Tuning an antibody against a metal-sulfur cluster biosynthetic enzyme

A lone tryptophan sits in a loop near the end of our target, a metal-sulfur cluster biosynthetic enzyme (possibly just one domain of it). Together with the preceding helix and nearby proline-bearing loops, it formed the site for an antibody Fv.

The target sequence: MITKEDVLKAIEDVKHPAIDLSLVELGIVKTVEVENNKVKIIFAFPFPNIPIADMLINSIKQPIIGLGAEYEDSIVMMTEEEKQRFLMLEQSAWKGM

The starting antibody: VH: EVKLVESEGGLVQPGSSMKFSCTASGFTFSIYAMAWVRQVPGKGLEWVANILNNESKKDYLDSLKSRFIISRDNAKNILYLQMSSLKSEDTATYYCARRIFFIALDYWGQGTTLTVSS VL: DIVMTQSQKFMSTSVGDRVSVTCKASQNIKFLLAWYQQKPGQSPKALIYSASVRYSGVPDRFTGSGSGTDFTLTINNVQSEDLAYFCQQNYNRRLTFGGGTKLEIK

Structure prediction before any mutation:
């Protein structure tokens, strides 16, 4: 039986390709729900049409599928507070330089 | 609707100082990084400076950092560029732009022209 | 600084053509490249970011491709306008632009 702790361990270190922080720390992974063997991820993005959204989603999905879980996800927009935090973090942790 | 409006440009003599402002509206100014980019008529774009959502980090084109100062007033939604010891090669149209680091410069002002001539 | 090179400053073309504008980075910048369009007398307009993603409202006749050091903007069905295109690296805080490529429509 897959636990929420198992899922969090599998994804907590998955990093953004351009920002030196995890997708969990950035708030892009908003919620993780585990019920029996089913994992549901809610992703939150700061803007519509995020250029690398599919890549970000797959970087979370693949480790979870690797646990043998049934997987589903959905996408929401960040609230203004979540977006403000995201923009602060990207400015401070930009990998370039 | 995001809008960025630069202050009026001008004609100045070499050695002079000038300050541009850029008034922002249609978005929460205080959470975005901002940049200045300039363009000599008929030539390419040259990044001048950027500033984080607050003034904690400022970056400049190396050749300009002794003479140019970027700043911002988040209460008034204004970005500034203070330029001193102006030279003829500083003649250009100056644009303010909003920066989102992983996206780039998504919104630009109309531009304001500085002419440095004796 | 990361040098961005657009080797073709001018390109002659005709309405309806397919053209490719190239941009080369002096080092690996991954996918962190943007393209801008500029019409005469106007400010630049964001066209593509992250090498291949169109900004909202940008027609699908514009496509971006490439990664690492070599990048291409492909313009299908060129329109009757005198336009310039600039690439820009977004790899670090110190932005740099290519010299630009101007389409001359005959």
């Amino acid at each position: 039986m897959i636990t929420k702790e198992d899922v969090l361990k599998a994804i907590e270190d998955v990093k953004h390709p351009a920002i030196d922080l995890s997708l969990v720390e950035l708030g892009i992974v908003k919620t993780v729900e585990v019920e029996n063997n089913k994992v549901k991820i809610i992703f939150a993005f700061p803007f519509p049409n995020i250029p690398i959204a599919d890549m970000l989603i797959n970087s979370i999905k693949q480790p979870i599928i690797g646990l043998g879980a049934e997987y589903e996800d959905s996408i929401v927009m960040m609230t203004e507070e979540e977006k403000q935090r995201f923009l602060m973090l990207e400015q401070s942790a930009w990998k370039g330089m | 609707e995001v809008k960025l409006v630069e202050s009026e440009g001008g004609l100045v003599q070499p050695g002079s100082s000038m300050k541009f402002s850029c008034t922002a509206s249609g978005f929460t100014f205080s959470i975005y990084a901002m940049a200045w980019v300039r363009q000599v008529p008929g030539k390419g774009l040259e990044w001048v400076a950027n500033i984080l959502n607050n003034e904690s980090k400022k970056d400049y084109l190396d050749s300009l950092k002794s003479r140019f100062i970027i700043s911002r007033d988040n209460a008034k939604n204004i970005l500034y560029l203070q330029m001193s010891s102006l030279k003829s090669e500083d003649t250009a149209t100056y644009y303010c732009a909003r920066r989102i680091f992983f996206i780039a410069l998504d919104y630009w002002g109309q531009g304001t022209t500085l002419t440095v001539s004796s | 600084d990361i040098v961005m090179t657009q080797s073709q400053k001018f390109m002659s073309t005709s309405v309806g053509d397919r053209v490719s504008v190239t941009c080369k980075a002096s080092q690996n910048i991954k996918f962190l490249l943007a393209w801008y369009q500029q019409k005469p007398g106007q400010s630049p307009k964001a066209l593509i970011y992250s090498a291949s993603v169109r900004y909202s409202g940008v027609p699908d006749r514009f496509t971006g491709s490439g990664s690492g050091t070599d990048f291409t903007l492909t313009i299908n069905n060129v329109q009757s306008e005198d336009l310039a295109y600039f690439c820009q690296q977004n790899y670090n805080r110190r932005l740099t632009f290519g010299g630009g490529t101007k389409l001359e429509i005959k």

Every structure and outcome here was computed, so each verdict reflects a prediction and not a lab measurement. Numbering is sequential along each chain, not by an antibody scheme. Residues marked heavy-chain or light-chain are the antibody's, and the others are the target's.

Design 1 combined heavy-chain I31T and light-chain N90E. The isoleucine, in CDR-H1, had rested against Gln84 and Leu87 and made a backbone hydrogen bond to Gln91, while the CDR-L3 asparagine grazed Trp94. With these mutations, the antibody likely ranked far below the start as a binder. No reliable complex emerged, but lost hydrophobic surface or a charge near Trp94 could have been responsible.

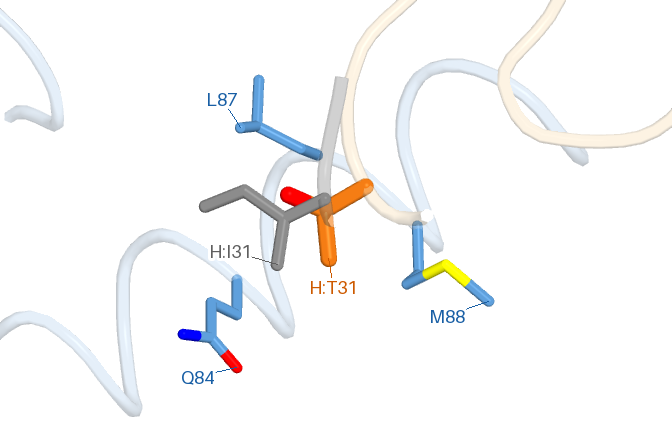
Heavy-chain I31T beside Gln84, Leu87 and Met88, with the old side chain gray, the new one orange and target residues blue. Only one of the repeated predictions is pictured each time, with dashes for its possible hydrogen bonds; the text follows the consensus of the predictions, so the two can differ.

Design 2 paired heavy-chain F101R with light-chain N92S. The CDR-H3 phenylalanine had packed against Glu90, Gln91 and Trp94, its backbone bonding to Glu90, and the asparagine had met Gly96 and Met97. Here the mutations lowered predicted binding. The pose was uncertain, though arginine may have been a poor substitute for a ring beside tryptophan.

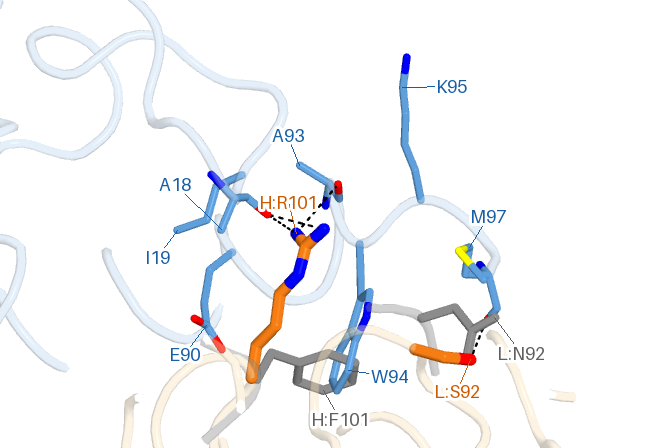
Heavy-chain F101R and light-chain N92S with Glu90, Trp94 and Met97.

Design 3 introduced heavy-chain I31V and F101K, changing both the isoleucine on Gln84 and Leu87 and the ring against Trp94. The pair made modelled binding much weaker, so the start remained the best design so far. There was no dependable structure to inspect, but losing the ring was again a plausible cause.

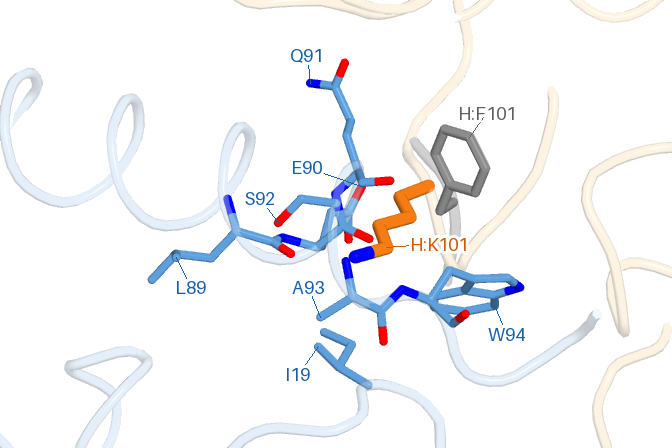
Heavy-chain F101K, overlaid on the earlier pose, near Glu90, Gln91 and Trp94.

Design 4 made one mutation, light-chain Y91S, at a CDR-L3 tyrosine whose backbone hydrogen-bonded to Trp94. The prediction classed it as affinity-enhancing, and it was kept. Serine only brushed Trp94, Gly96 and Met97, so new contacts did not explain the gain. Perhaps a smaller side chain left the target's tail more room.

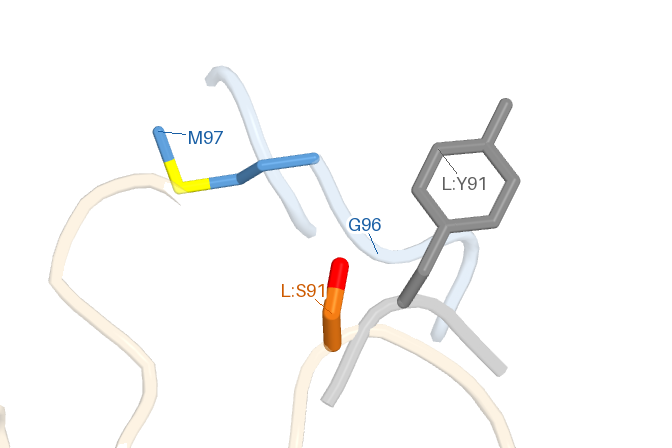
Light-chain Y91S beside Gly96 and Met97.

Design 5 tried light-chain K30F and S91F, replacing a CDR-L1 lysine that lay against Met97 and the new serine near the same tail. After these mutations, predicted affinity was lower than for design 4. Both rings reached Met97, and heavy-chain Asn53 gained a hydrogen bond to the Met88 backbone, but heavy-chain Ile31, Ala33 and Leu52 lost contacts with Gln91. Bulk at the tail may have shifted the antibody along the helix.

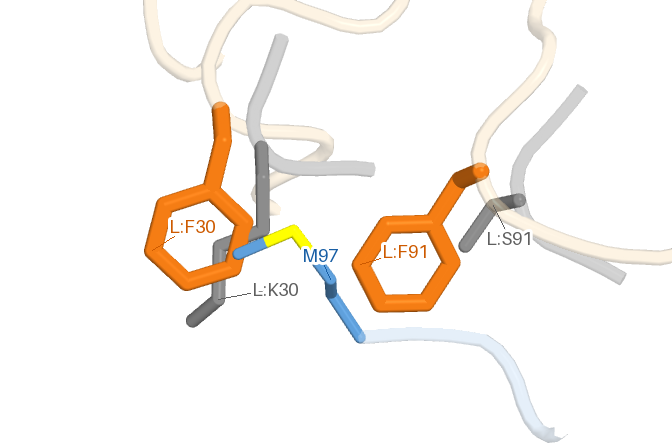
Light-chain S91F and K30F around Met97.

Design 6 combined heavy-chain I100L with light-chain L32E. The isoleucine had covered Phe47 and Leu87, and the leucine had touched Trp94 and Met97. With both changed, the antibody was predicted to rank far below the best design so far. It found no convincing pose. Burying a carboxylate among hydrophobic residues was a likely cost, although the altered branching in CDR-H3 could also have mattered.

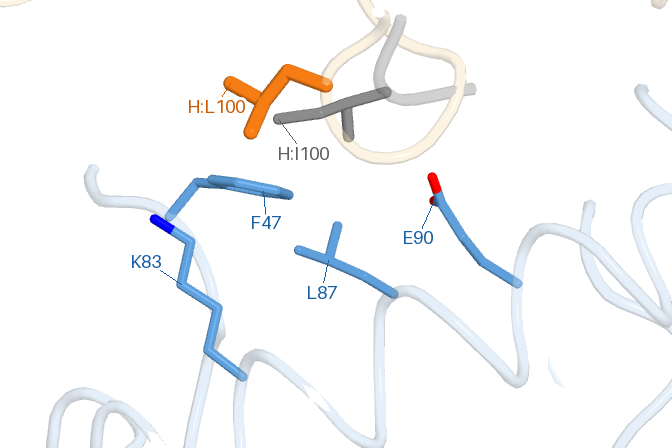
Heavy-chain I100L, overlaid on the earlier pose, near Phe47 and Leu87.

Design 7 trimmed two side chains through heavy-chain F102L and light-chain V53A. The CDR-H3 phenylalanine had contacted Phe47, Ile50 and Trp94, and the CDR-L2 valine had sat on Pro51. Here the mutations raised computed binding, and both were carried forward. Leucine traded Ile50 for Phe86 and preserved a backbone bond to Glu90, while alanine still reached Pro51. Light-chain Phe31 and Leu32 lost touch with Met97. Leucine may have fitted the hydrophobic patch better, but neither mutation was tested alone.

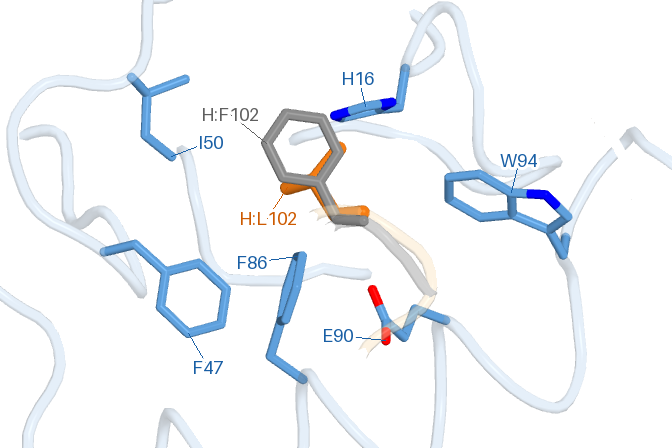
Heavy-chain F102L among Phe47, Ile50, Phe86 and Trp94.

Design 8 tested heavy-chain R99L, at a CDR-H3 arginine with no lasting target contact. It made predicted binding much weaker than for design 7 and left the pose unresolved. Contacts offered no explanation, though the arginine may have supported the loop's shape.

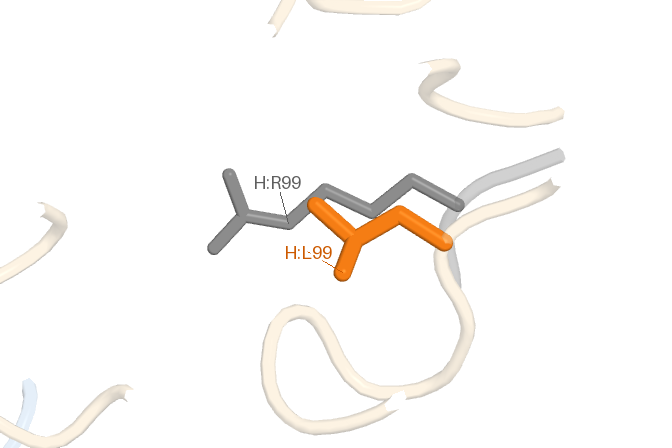
Heavy-chain R99L, with no target residue close enough to show.

Design 9 used heavy-chain Y32G to remove a CDR-H1 ring that leaned on Leu87. The mutant was predicted to be affinity-reducing and was dropped. Glycine merely skimmed Gln91, and heavy-chain Ala33 lost its packing there. Heavy-chain Thr28 gained a hydrogen bond to Gln84 and heavy-chain Ile31 reached Met88, apparently too little to compensate for uncovering Leu87.

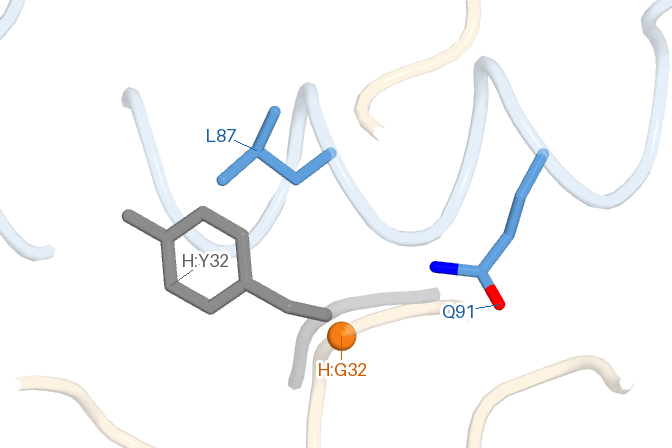
Heavy-chain Y32G beside Leu87 and Gln91.

Design 10 brought in light-chain F31Y and S50R. The phenylalanine had packed against Pro17 and Ile52, the serine against Pro51. After these mutations, expected affinity was lower, and design 7 stayed in place. Arginine spanned Pro51 and Ile52, and light-chain Tyr49 bonded to the Asn49 backbone, but the new tyrosine scarcely met Pro17 and Ile52. Added polarity may have suited this nonpolar surface poorly.

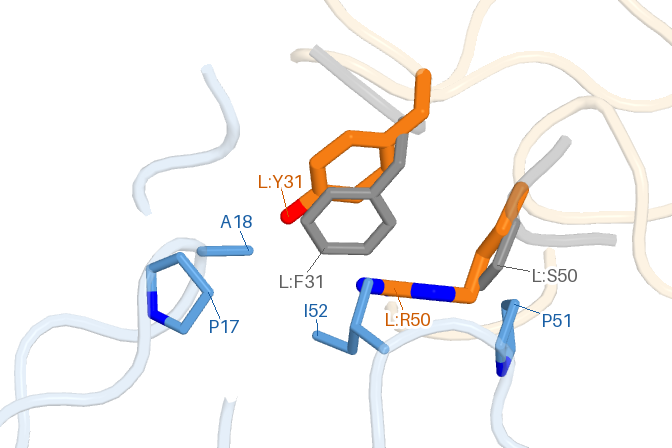
Light-chain F31Y and S50R with Pro17, Ala18, Pro51 and Ile52.

Design 11 made heavy-chain F101G alone, deleting the ring that lay against Glu90, Gln91 and Trp94. With glycine there, the antibody likely ranked far below the best design so far as a binder. No trustworthy pose remained. Lost packing and a floppier loop probably both contributed, and the result supported the suspicion raised by designs 2 and 3.

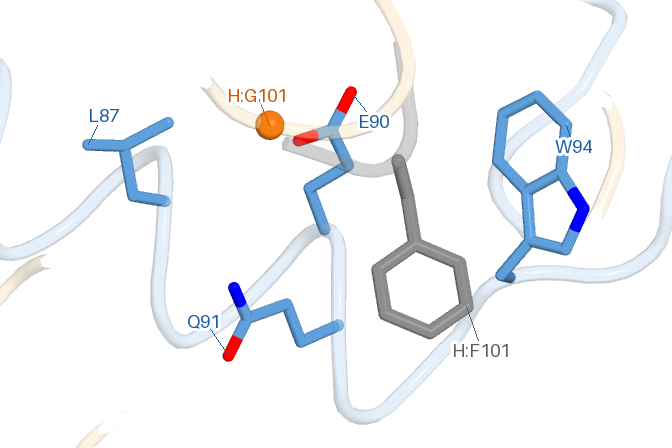
Heavy-chain F101G near Leu87, Glu90, Gln91 and Trp94.

Design 12 joined heavy-chain I31V to light-chain F31W. By then the isoleucine touched Gln84 and bonded through its backbone to Gln91, while the phenylalanine lay on Pro17 and Ile52. Here the pair raised modelled binding, and both were kept. Each new residue retained those contacts, with valine adding Met88 and tryptophan adding Ala18 and Met55. Heavy-chain Thr28 also hydrogen-bonded to Gln84. The broader ring plausibly covered more nonpolar surface, though the credit could not be divided.

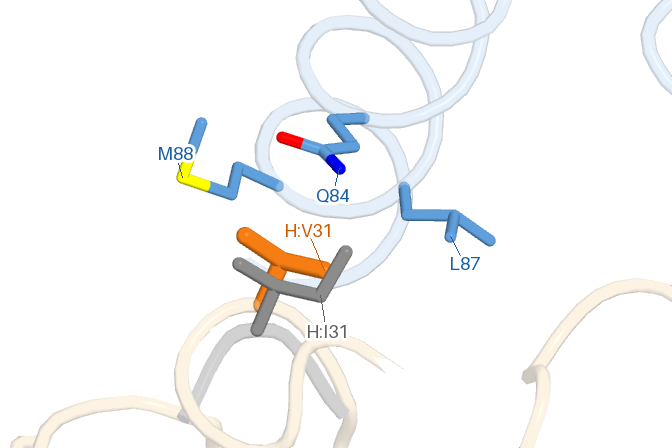
Heavy-chain I31V beside Gln84, Leu87 and Met88.

Design 13 combined heavy-chain N53Y and A104G. The CDR-H2 asparagine had held Gln91 through packing and a backbone hydrogen bond, whereas the CDR-H3 alanine had no regular partner. The mutations made predicted binding stronger, giving a new best design so far. Tyrosine held Gln91 and extended to Met88, and heavy-chain Ala33 gained a backbone bond to Gln91. Aromatic rings pack well against methionine, which may explain the gain, although glycine, still out of contact, could have helped indirectly.

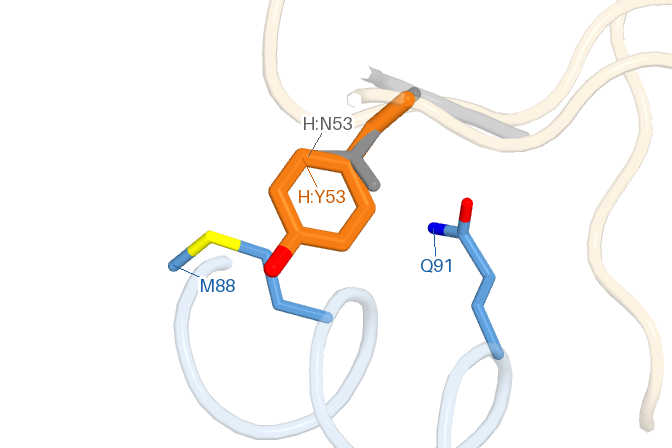
Heavy-chain N53Y with Met88 and Gln91.

Design 14 tried light-chain Y55F and N90S. The CDR-L2 tyrosine had no persistent target contact, and the asparagine only grazed Trp94. After these mutations, computed affinity was about the same, and neither was adopted. The contacts were also unchanged, suggesting that the interface depended little on either side chain.

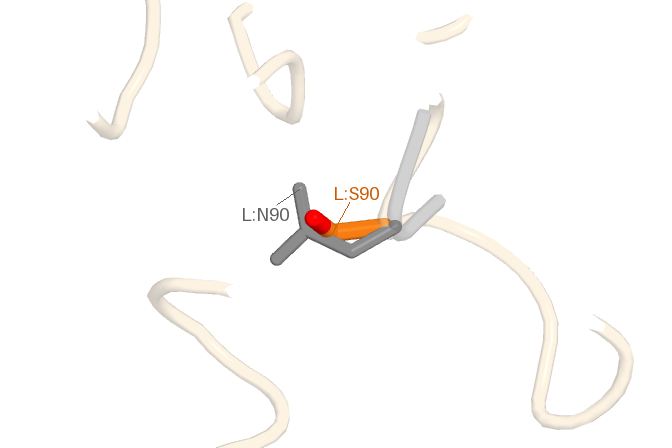
Light-chain N90S, with no target residue near enough to draw.

Design 15 paired heavy-chain Y32F, at the ring on Leu87, with light-chain R93N, at a CDR-L3 arginine that brushed Gln91 and Trp94. The prediction classed the pair as roughly affinity-neutral, and it was not kept. Phenylalanine still covered Leu87, and asparagine lightly touched Trp94. Read alongside design 9, this suggested that the ring mattered more than its hydroxyl.

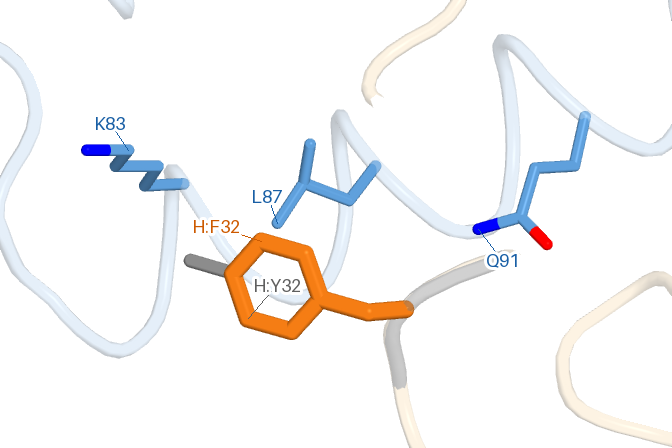
Heavy-chain Y32F near Lys83, Leu87 and Gln91.

The overall best was design 13, predicted to bind far better than the start. It carried heavy-chain I31V, N53Y, F102L and A104G, plus light-chain F31W, V53A and Y91S.

Its sequence: VH: EVKLVESEGGLVQPGSSMKFSCTASGFTFSVYAMAWVRQVPGKGLEWVANILYNESKKDYLDSLKSRFIISRDNAKNILYLQMSSLKSEDTATYYCARRIFLIGLDYWGQGTTLTVSS VL: DIVMTQSQKFMSTSVGDRVSVTCKASQNIKWLLAWYQQKPGQSPKALIYSASARYSGVPDRFTGSGSGTDFTLTINNVQSEDLAYFCQQNSNRRLTFGGGTKLEIK

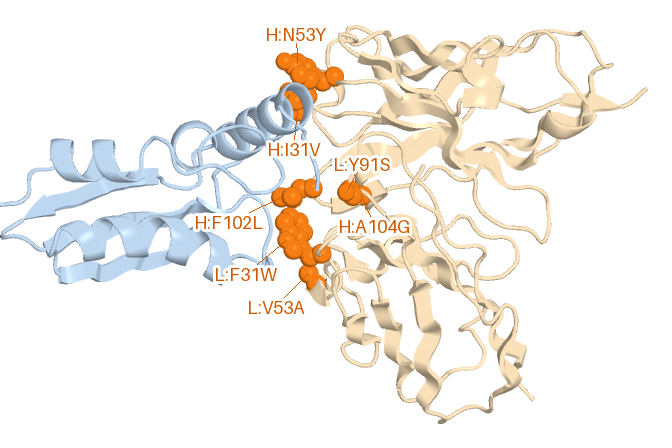
The final complex, with the target pale blue, the antibody pale orange and side chains that differ from the start as orange spheres.

So what did this target want? At the center, the predictions favored a hydrophobic CDR-H3, with heavy-chain Phe101 against Trp94 and aliphatic heavy-chain Ile100, Leu102 and Ile103 around Phe47. Along the helix, they favored backbone hydrogen bonds to Glu90 and Gln91, a small hydrophobic residue at heavy-chain 31, and rings at heavy-chain 32 and 53 for Leu87 and Met88. The preferred light chain offered tryptophan at 31 for Pro17 and Ile52, leucine at 32 for Trp94, and a small serine at 91, which hydrogen-bonded to Trp94 and Met97 in the final model.

The clearest things to avoid were stripping the rings from heavy-chain 32 or 101 and swapping heavy-chain Arg99 for leucine, despite its lack of steady contacts. Paired mutations argued more tentatively against charge at light-chain 32, 50 or 90, and against crowding the target's tail with rings.